Interviewer: The target is a type II toxin-antitoxin system RelE/ParE family toxin from Adlercreutzia, with this sequence: MKYTLEFYETETGSCPVADFLISLPAKARRKATTYFEVLEEGGPNLREPYTKHLRDGLYELRCQCGQDTMRFIFFYFENRIIAATNGFREKTRKTPARELRLADERRKDYVRRYSNEA

The starting nanobody is: EVQLVESGGGLVQAGGSLRLSCAASGFALSNYYMDWYRQAPGKQRVVVASIGPKGLGLYSNSVKGRFTISRDNAKNTVYLQMNSLKPEDTAVYYCAALDLEDFSETDSYYWGQGTQVTVSS

Structure prediction before any mutation:
Amino acid sequence: MKYTLEFYETETGSCPVADFLISLPAKARRKATTYFEVLEEGGPNLREPYTKHLRDGLYELRCQCGQDTMRFIFFYFENRIIAATNGFREKTRKTPARELRLADERRKDYVRRYSNEA
Amino acid sequence: EVQLVESGGGLVQAGGSLRLSCAASGFALSNYYMDWYRQAPGKQRVVVASIGPKGLGLYSNSVKGRFTISRDNAKNTVYLQMNSLKPEDTAVYYCAALDLEDFSETDSYYWGQGTQVTVSS
Repeated sequence: MKYTLEFYETETGSCPVADFLISLPAKARRKATTYFEVLEEGGPNLREPYTKHLRDGLYELRCQCGQDTMRFIFFYFENRIIAATNGFREKTRKTPARELRLADERRKDYVRRYSNEA
Repeated sequence: EVQLVESGGGLVQAGGSLRLSCAASGFALSNYYMDWYRQAPGKQRVVVASIGPKGLGLYSNSVKGRFTISRDNAKNTVYLQMNSLKPEDTAVYYCAALDLEDFSETDSYYWGQGTQVTVSS
């Protein structure tokens, strides 16, 4: 295994993406989780239409869950894939600026805390 | 015959621990998503933990940090380690198997009979 999937955790131990996933109806949860497991297995080899590079090392996972397409922002850190945002729905091709800012903030927080442990 | 059999329930004092097991027969767990649900008296059955075939685990907020779901495909068994138990964890606990290749709603679930967990103060 080259990559390990993690869900971003806040300093208090909250895990927003995992919380979002467990709250979904079972069918949607299973579908979204399957996409995350495929991402973990494929890593950088997984490409459009499943993943899309956004900017500055932020990527988007696109999950077709029934009638909805949910999108999650993630990033790589060493051999890890870090899921940074909840699923969001957007009709346009452009990722909302709010989601990008959130993902970037969480990446900075993650990297800072990991570096302190090293 | 396809079966899921839960075990490991019982009476425990608050702060204690229990380990639930869910043994499958008649099919291989390796291709299934496995959930633990619980049903408290007078309430609806709700999911508390989920584990994918590759070990990705998810937890409800009520049990996060206290419960750990795991699988042992060689033993065809899924476990729920329950630590720091509270009276509100009192419920019948059920395991359920969800086929990876069947996205039908409830018809694709295999359910166990349940095991009672009672946490006293």

Designer: All structures here, and the effect of every swap, come from computed predictions rather than measurements.

Interviewer: Numbering each chain sequentially and taking the starting nanobody as the reference, what does K54N in CDR2 do?

Designer: It scores below the reference. The binder's Lys54 lies against target Glu37 and forms a salt bridge with Glu41. Asparagine is shorter and neutral, so the lost charge pairing may be the cause, though its placement is too uncertain to say.

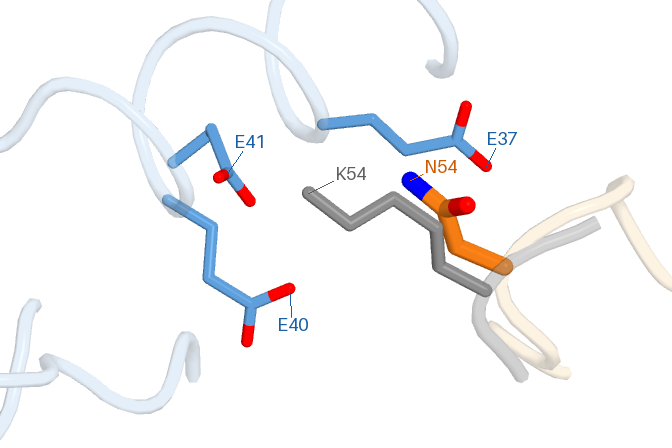
K54N beside target Glu37, Glu40 and Glu41, with the old side chain gray, the new one orange and target residues blue. Only one of the repeated predictions is pictured each time, with dashes for its possible hydrogen bonds; a bond that most other predictions lack is treated as absent in the text.

Interviewer: And an aromatic ring there, K54Y?

Designer: That is also computed to be unfavorable. Tyrosine still rests on target Glu37 but loses the salt bridge, and contacts gained elsewhere don't compensate. Both swaps suggest that this acidic patch prefers a positive partner.

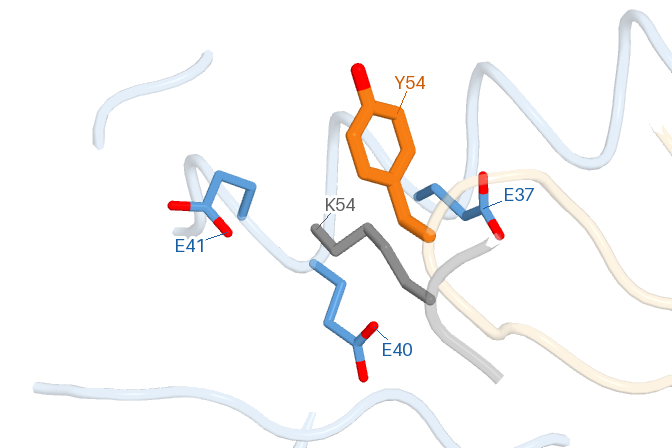
K54Y with target Glu37, Glu40 and Glu41.

Interviewer: What about D102W in CDR3?

Designer: It is predicted to be harmful. The binder's Asp102 makes a backbone hydrogen bond to target Arg30, whereas tryptophan finds no lasting contact. The binder's Tyr33 also loses its bond to the backbone of target Thr34.

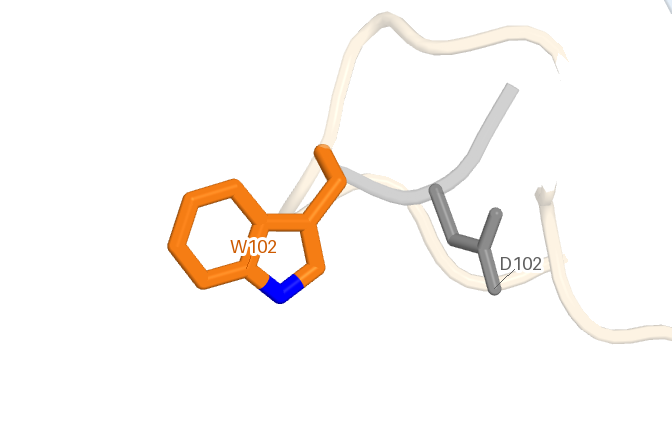
D102W, with the old binder laid onto the new pose and no target residue close enough to draw.

Interviewer: How does G52K in CDR2 fare?

Designer: It scores far below the reference. The binder's Gly52 only grazes target Glu37, and the lysine design cannot be placed reliably. Glycine has no side chain, so one possibility is that there is little room for one.

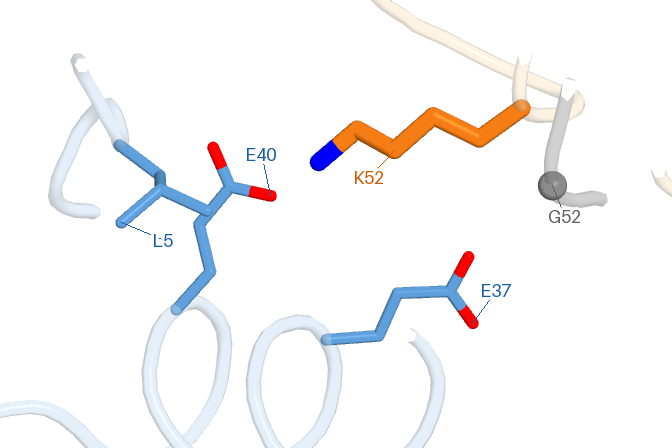
G52K near target Leu5, Glu37 and Glu40.

Interviewer: And S104T in CDR3?

Designer: The design scores about level, so serine stays. Serine has no consistent contact here, while threonine makes a backbone hydrogen bond to target Lys27. An extra bond in a model need not improve the design.

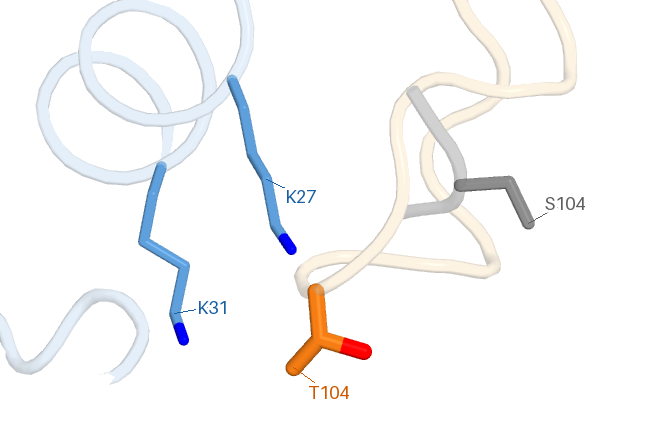
S104T near target Lys27 and Lys31, with the old binder laid onto the new pose.

Interviewer: What happens with L56W in CDR2?

Designer: It is predicted to be harmless but no better, and isn't kept. The binder's Leu56 nestles against target Leu5, Phe7, Thr33 and Glu37. Tryptophan keeps the first three and trades Glu37 for Phe36, so this largely hydrophobic patch seems to accept a bigger nonpolar group.

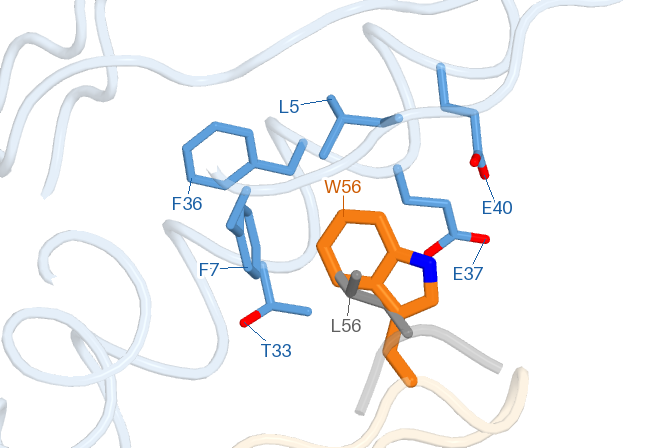
L56W among target Leu5, Phe7, Thr33, Phe36 and Glu37.

Interviewer: In CDR1, what does Y33D do?

Designer: It scores below the reference. The binder's Tyr33 lies against target Arg30 and Thr33 and hydrogen-bonds to Thr34 and Glu37. Aspartate gains a salt bridge with Arg30 but loses the other partners, and the binder's Leu56 slips off target Leu5 and Glu37. The charge pair apparently cannot replace the ring's broad coverage.

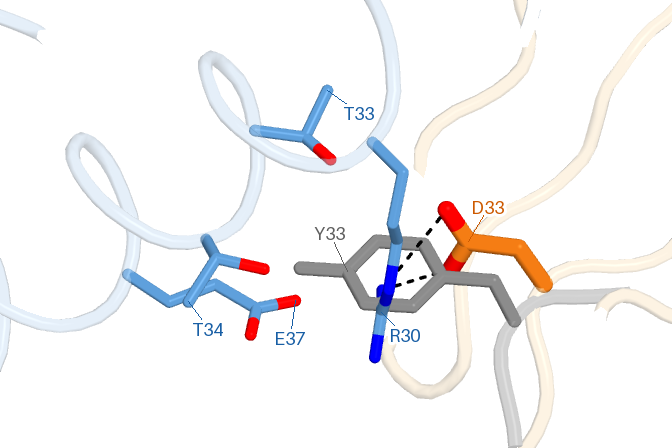
Y33D with target Arg30, Thr33, Thr34 and Glu37.

Interviewer: And P53V in CDR2?

Designer: That design scores far above the reference and takes its place. Proline only brushes target Glu37, while valine makes a backbone hydrogen bond to it. Proline lacks a backbone NH, so supplying one, or freeing the loop, may explain the gain. The binder's Tyr33 and Ser50 also gain bonds to target Arg29, although Tyr33's bond to the target Thr34 backbone and binder Asp102's to target Arg30 disappear.

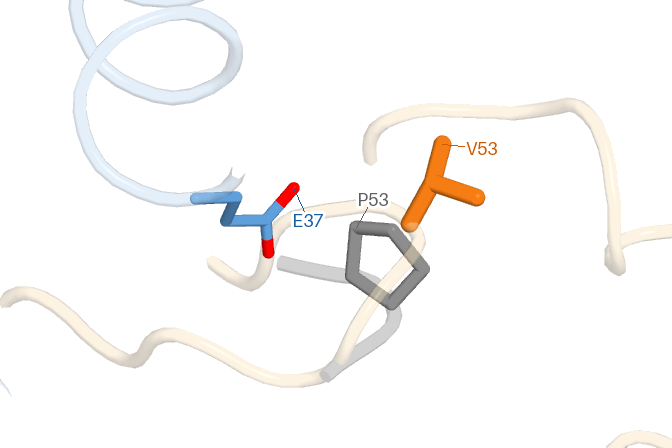
P53V beside target Glu37.

Interviewer: With Val53 in place, how does G52I fare?

Designer: It is computed to be strongly unfavorable. Glycine skims target Thr33 and Glu37, whereas isoleucine presses on Thr33. Some contacts appear elsewhere, but the binder's Lys54 loses its backbone bond to target Glu37, and its Val47 and Ser50 leave target Arg29. The branched side chain may push the loop out of position.

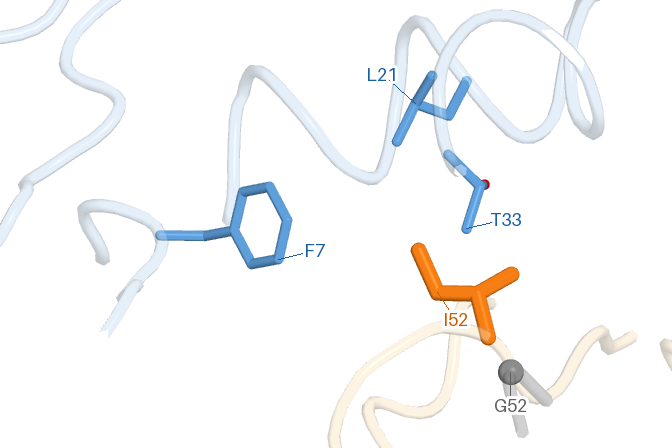
G52I near target Phe7, Leu21 and Thr33, with the old binder laid onto the new pose.

Interviewer: What about L100Q in CDR3?

Designer: It is predicted to be helpful, and this design becomes the reference. Leucine makes only glancing contact with target Arg30, as glutamine does with Arg30 and Thr34, and the binder's Ser50 loses its bond to target Arg29. The contacts don't explain the gain.

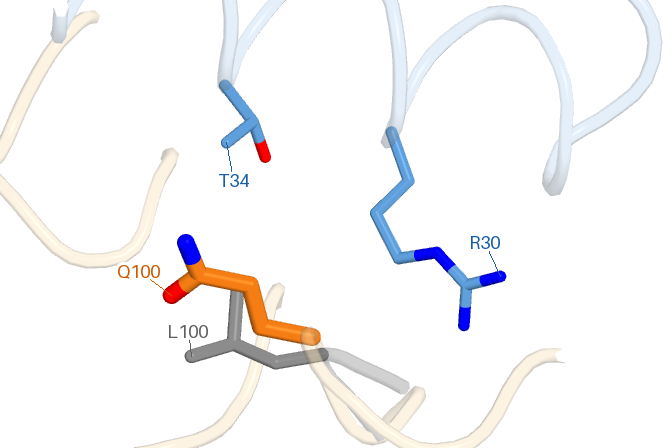
L100Q near target Arg30 and Thr34.

Interviewer: Further along that loop, what does Y109R do?

Designer: It scores above the reference and is carried forward. Both side chains rest on target Ala26. Elsewhere, the binder's Lys64 gains a salt bridge with target Glu9, and its Asp102 and Ser104 engage target Lys27, while its Val53 loses the bond to target Glu37. The benefit may therefore be indirect.

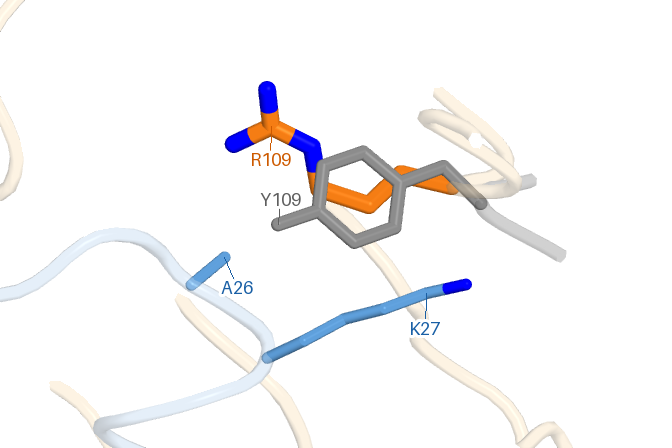
Y109R beside target Ala26 and Lys27.

Interviewer: Back in CDR1, how about Y33F?

Designer: It is computed to be neutral, so tyrosine stays. Phenylalanine keeps the packing against target Arg29, Arg30 and Thr33. It drops the hydrogen bond to Arg29, but the binder's Ser50 picks one up. The ring seems to matter more than its hydroxyl.

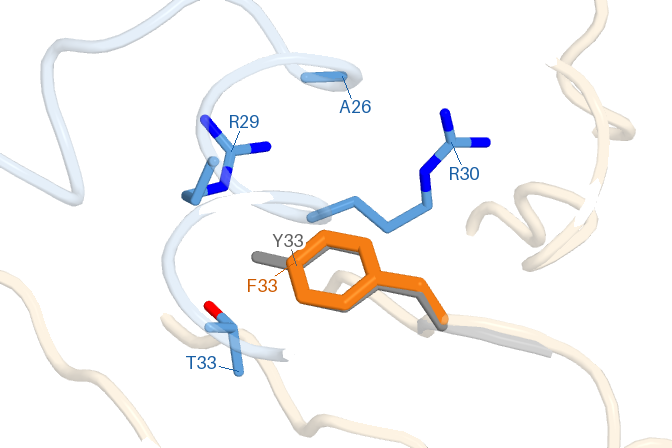
Y33F with target Ala26, Arg29, Arg30 and Thr33.

Interviewer: And L56R in CDR2?

Designer: That is predicted to be very harmful. Arginine keeps contact with target Leu5, bonds to its backbone and pairs with Glu40, but gives up leucine's contacts with Phe7, Thr33, Phe36 and Glu37. Since tryptophan is tolerated, the likely problem is lost hydrophobic packing rather than size.

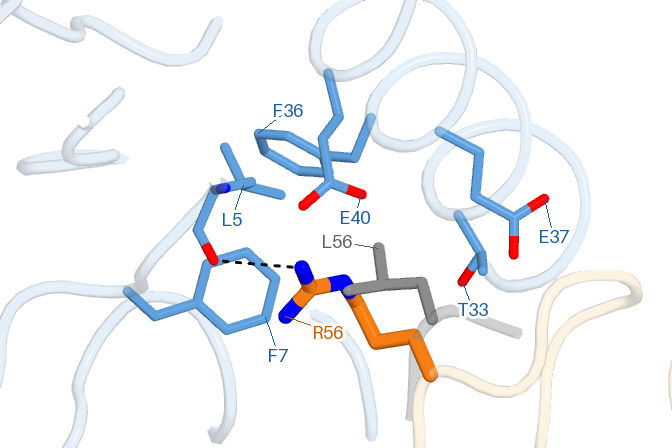
L56R among target Leu5, Phe7, Thr33, Phe36, Glu37 and Glu40.

Interviewer: What does T106G in CDR3 do?

Designer: It scores about the same and isn't kept. Both residues hydrogen-bond to target Lys27 through their backbone, which may be why the side chain is dispensable.

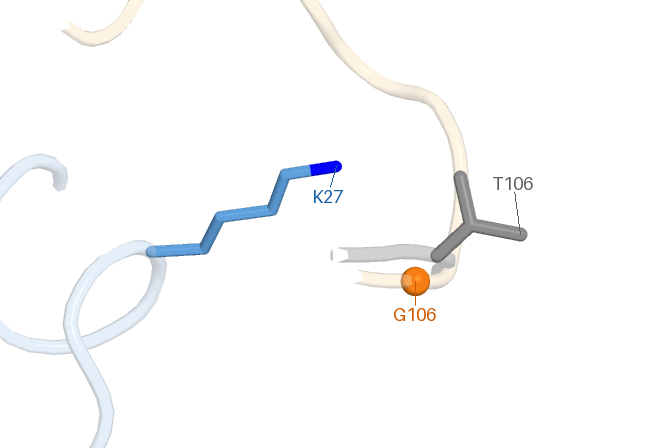
T106G beside target Lys27.

Interviewer: And nearby, S108Y?

Designer: The swap is computed to be unfavorable. Serine hydrogen-bonds to target Lys27, while tyrosine instead leans on Ala26 and bonds to Arg29. Meanwhile the binder's Tyr37, Gln100 and Asp102 lose their links to target Arg29, Thr34 and Lys27, respectively. The bulky ring probably disturbs that polar network.

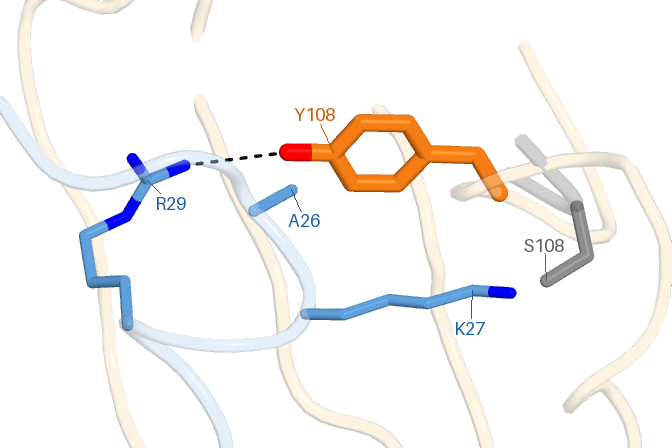
S108Y with target Ala26, Lys27 and Arg29.

Interviewer: How does S108N compare?

Designer: It is predicted to be harmless, with no gain, so the reference stands. Asparagine loses the bond to target Lys27 and finds no stable replacement. That suggests losing this bond is not, by itself, what hurts the tyrosine design.

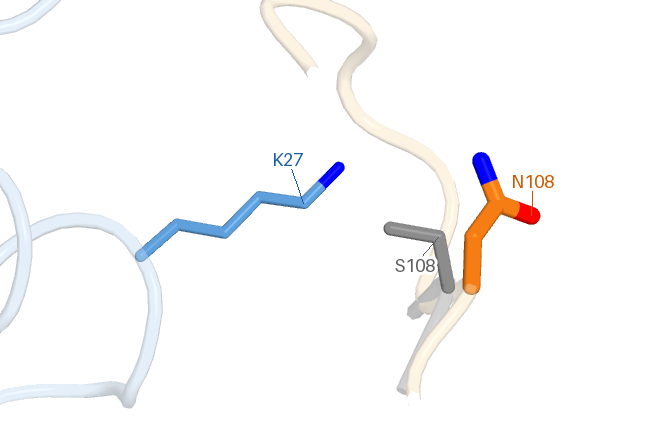
S108N near target Lys27.

Interviewer: What about G52S in CDR2?

Designer: It scores below the reference. Serine hydrogen-bonds to target Glu37, which glycine hardly reaches, but the binder's Lys54 loses its own backbone bond there, and its Tyr37 and Val47 lose contact with target Arg29. Even a small side chain seems to unsettle the fit.

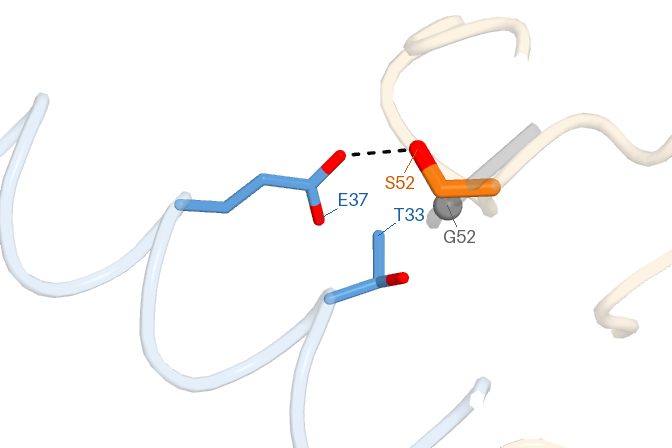
G52S beside target Thr33 and Glu37.

Interviewer: Which design ranks highest overall?

Designer: The one carrying P53V, L100Q and Y109R, which scores far above the start and has a confidently predicted interface: EVQLVESGGGLVQAGGSLRLSCAASGFALSNYYMDWYRQAPGKQRVVVASIGVKGLGLYSNSVKGRFTISRDNAKNTVYLQMNSLKPEDTAVYYCAALDQEDFSETDSRYWGQGTQVTVSS

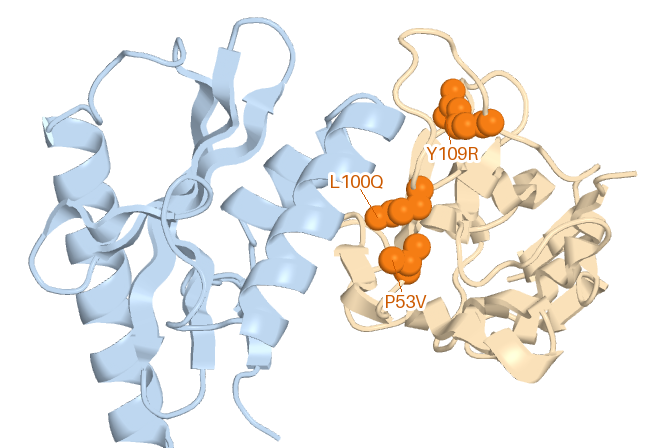
The whole final complex, with the target pale blue, the binder pale orange and the side chains changed by P53V, L100Q and Y109R as orange spheres.

Interviewer: So what does this target want from a binder?

Designer: In the binder's CDR2, the predictions favor glycine at 52, valine over proline at 53, and lysine at 54 facing target Glu41, with the loop's backbone bonding to target Glu37. Position 56 needs a hydrophobic side chain to cover target Leu5, Phe7 and Phe36, alongside the binder's Leu58.

They also favor an aromatic ring at binder position 33, against the target helix bearing Arg29, Arg30 and Thr33, while the binder's Asp35, Tyr37 and Val47 surround that Arg29. In CDR3, they favor Gln100, which bonds to target Thr34 in the final model, Asp102 facing target Lys27 and Arg30, and Arg109 against target Ala26. Binder positions 104 and 106 appear more forgiving.

The predictions argue against adding a side chain at 52, removing the charge at 54, introducing a charge at 33 or 56, or placing a bulky ring at 102 or 108. Here, a new salt bridge or hydrogen bond does not appear to make up for lost packing at 33 or 56.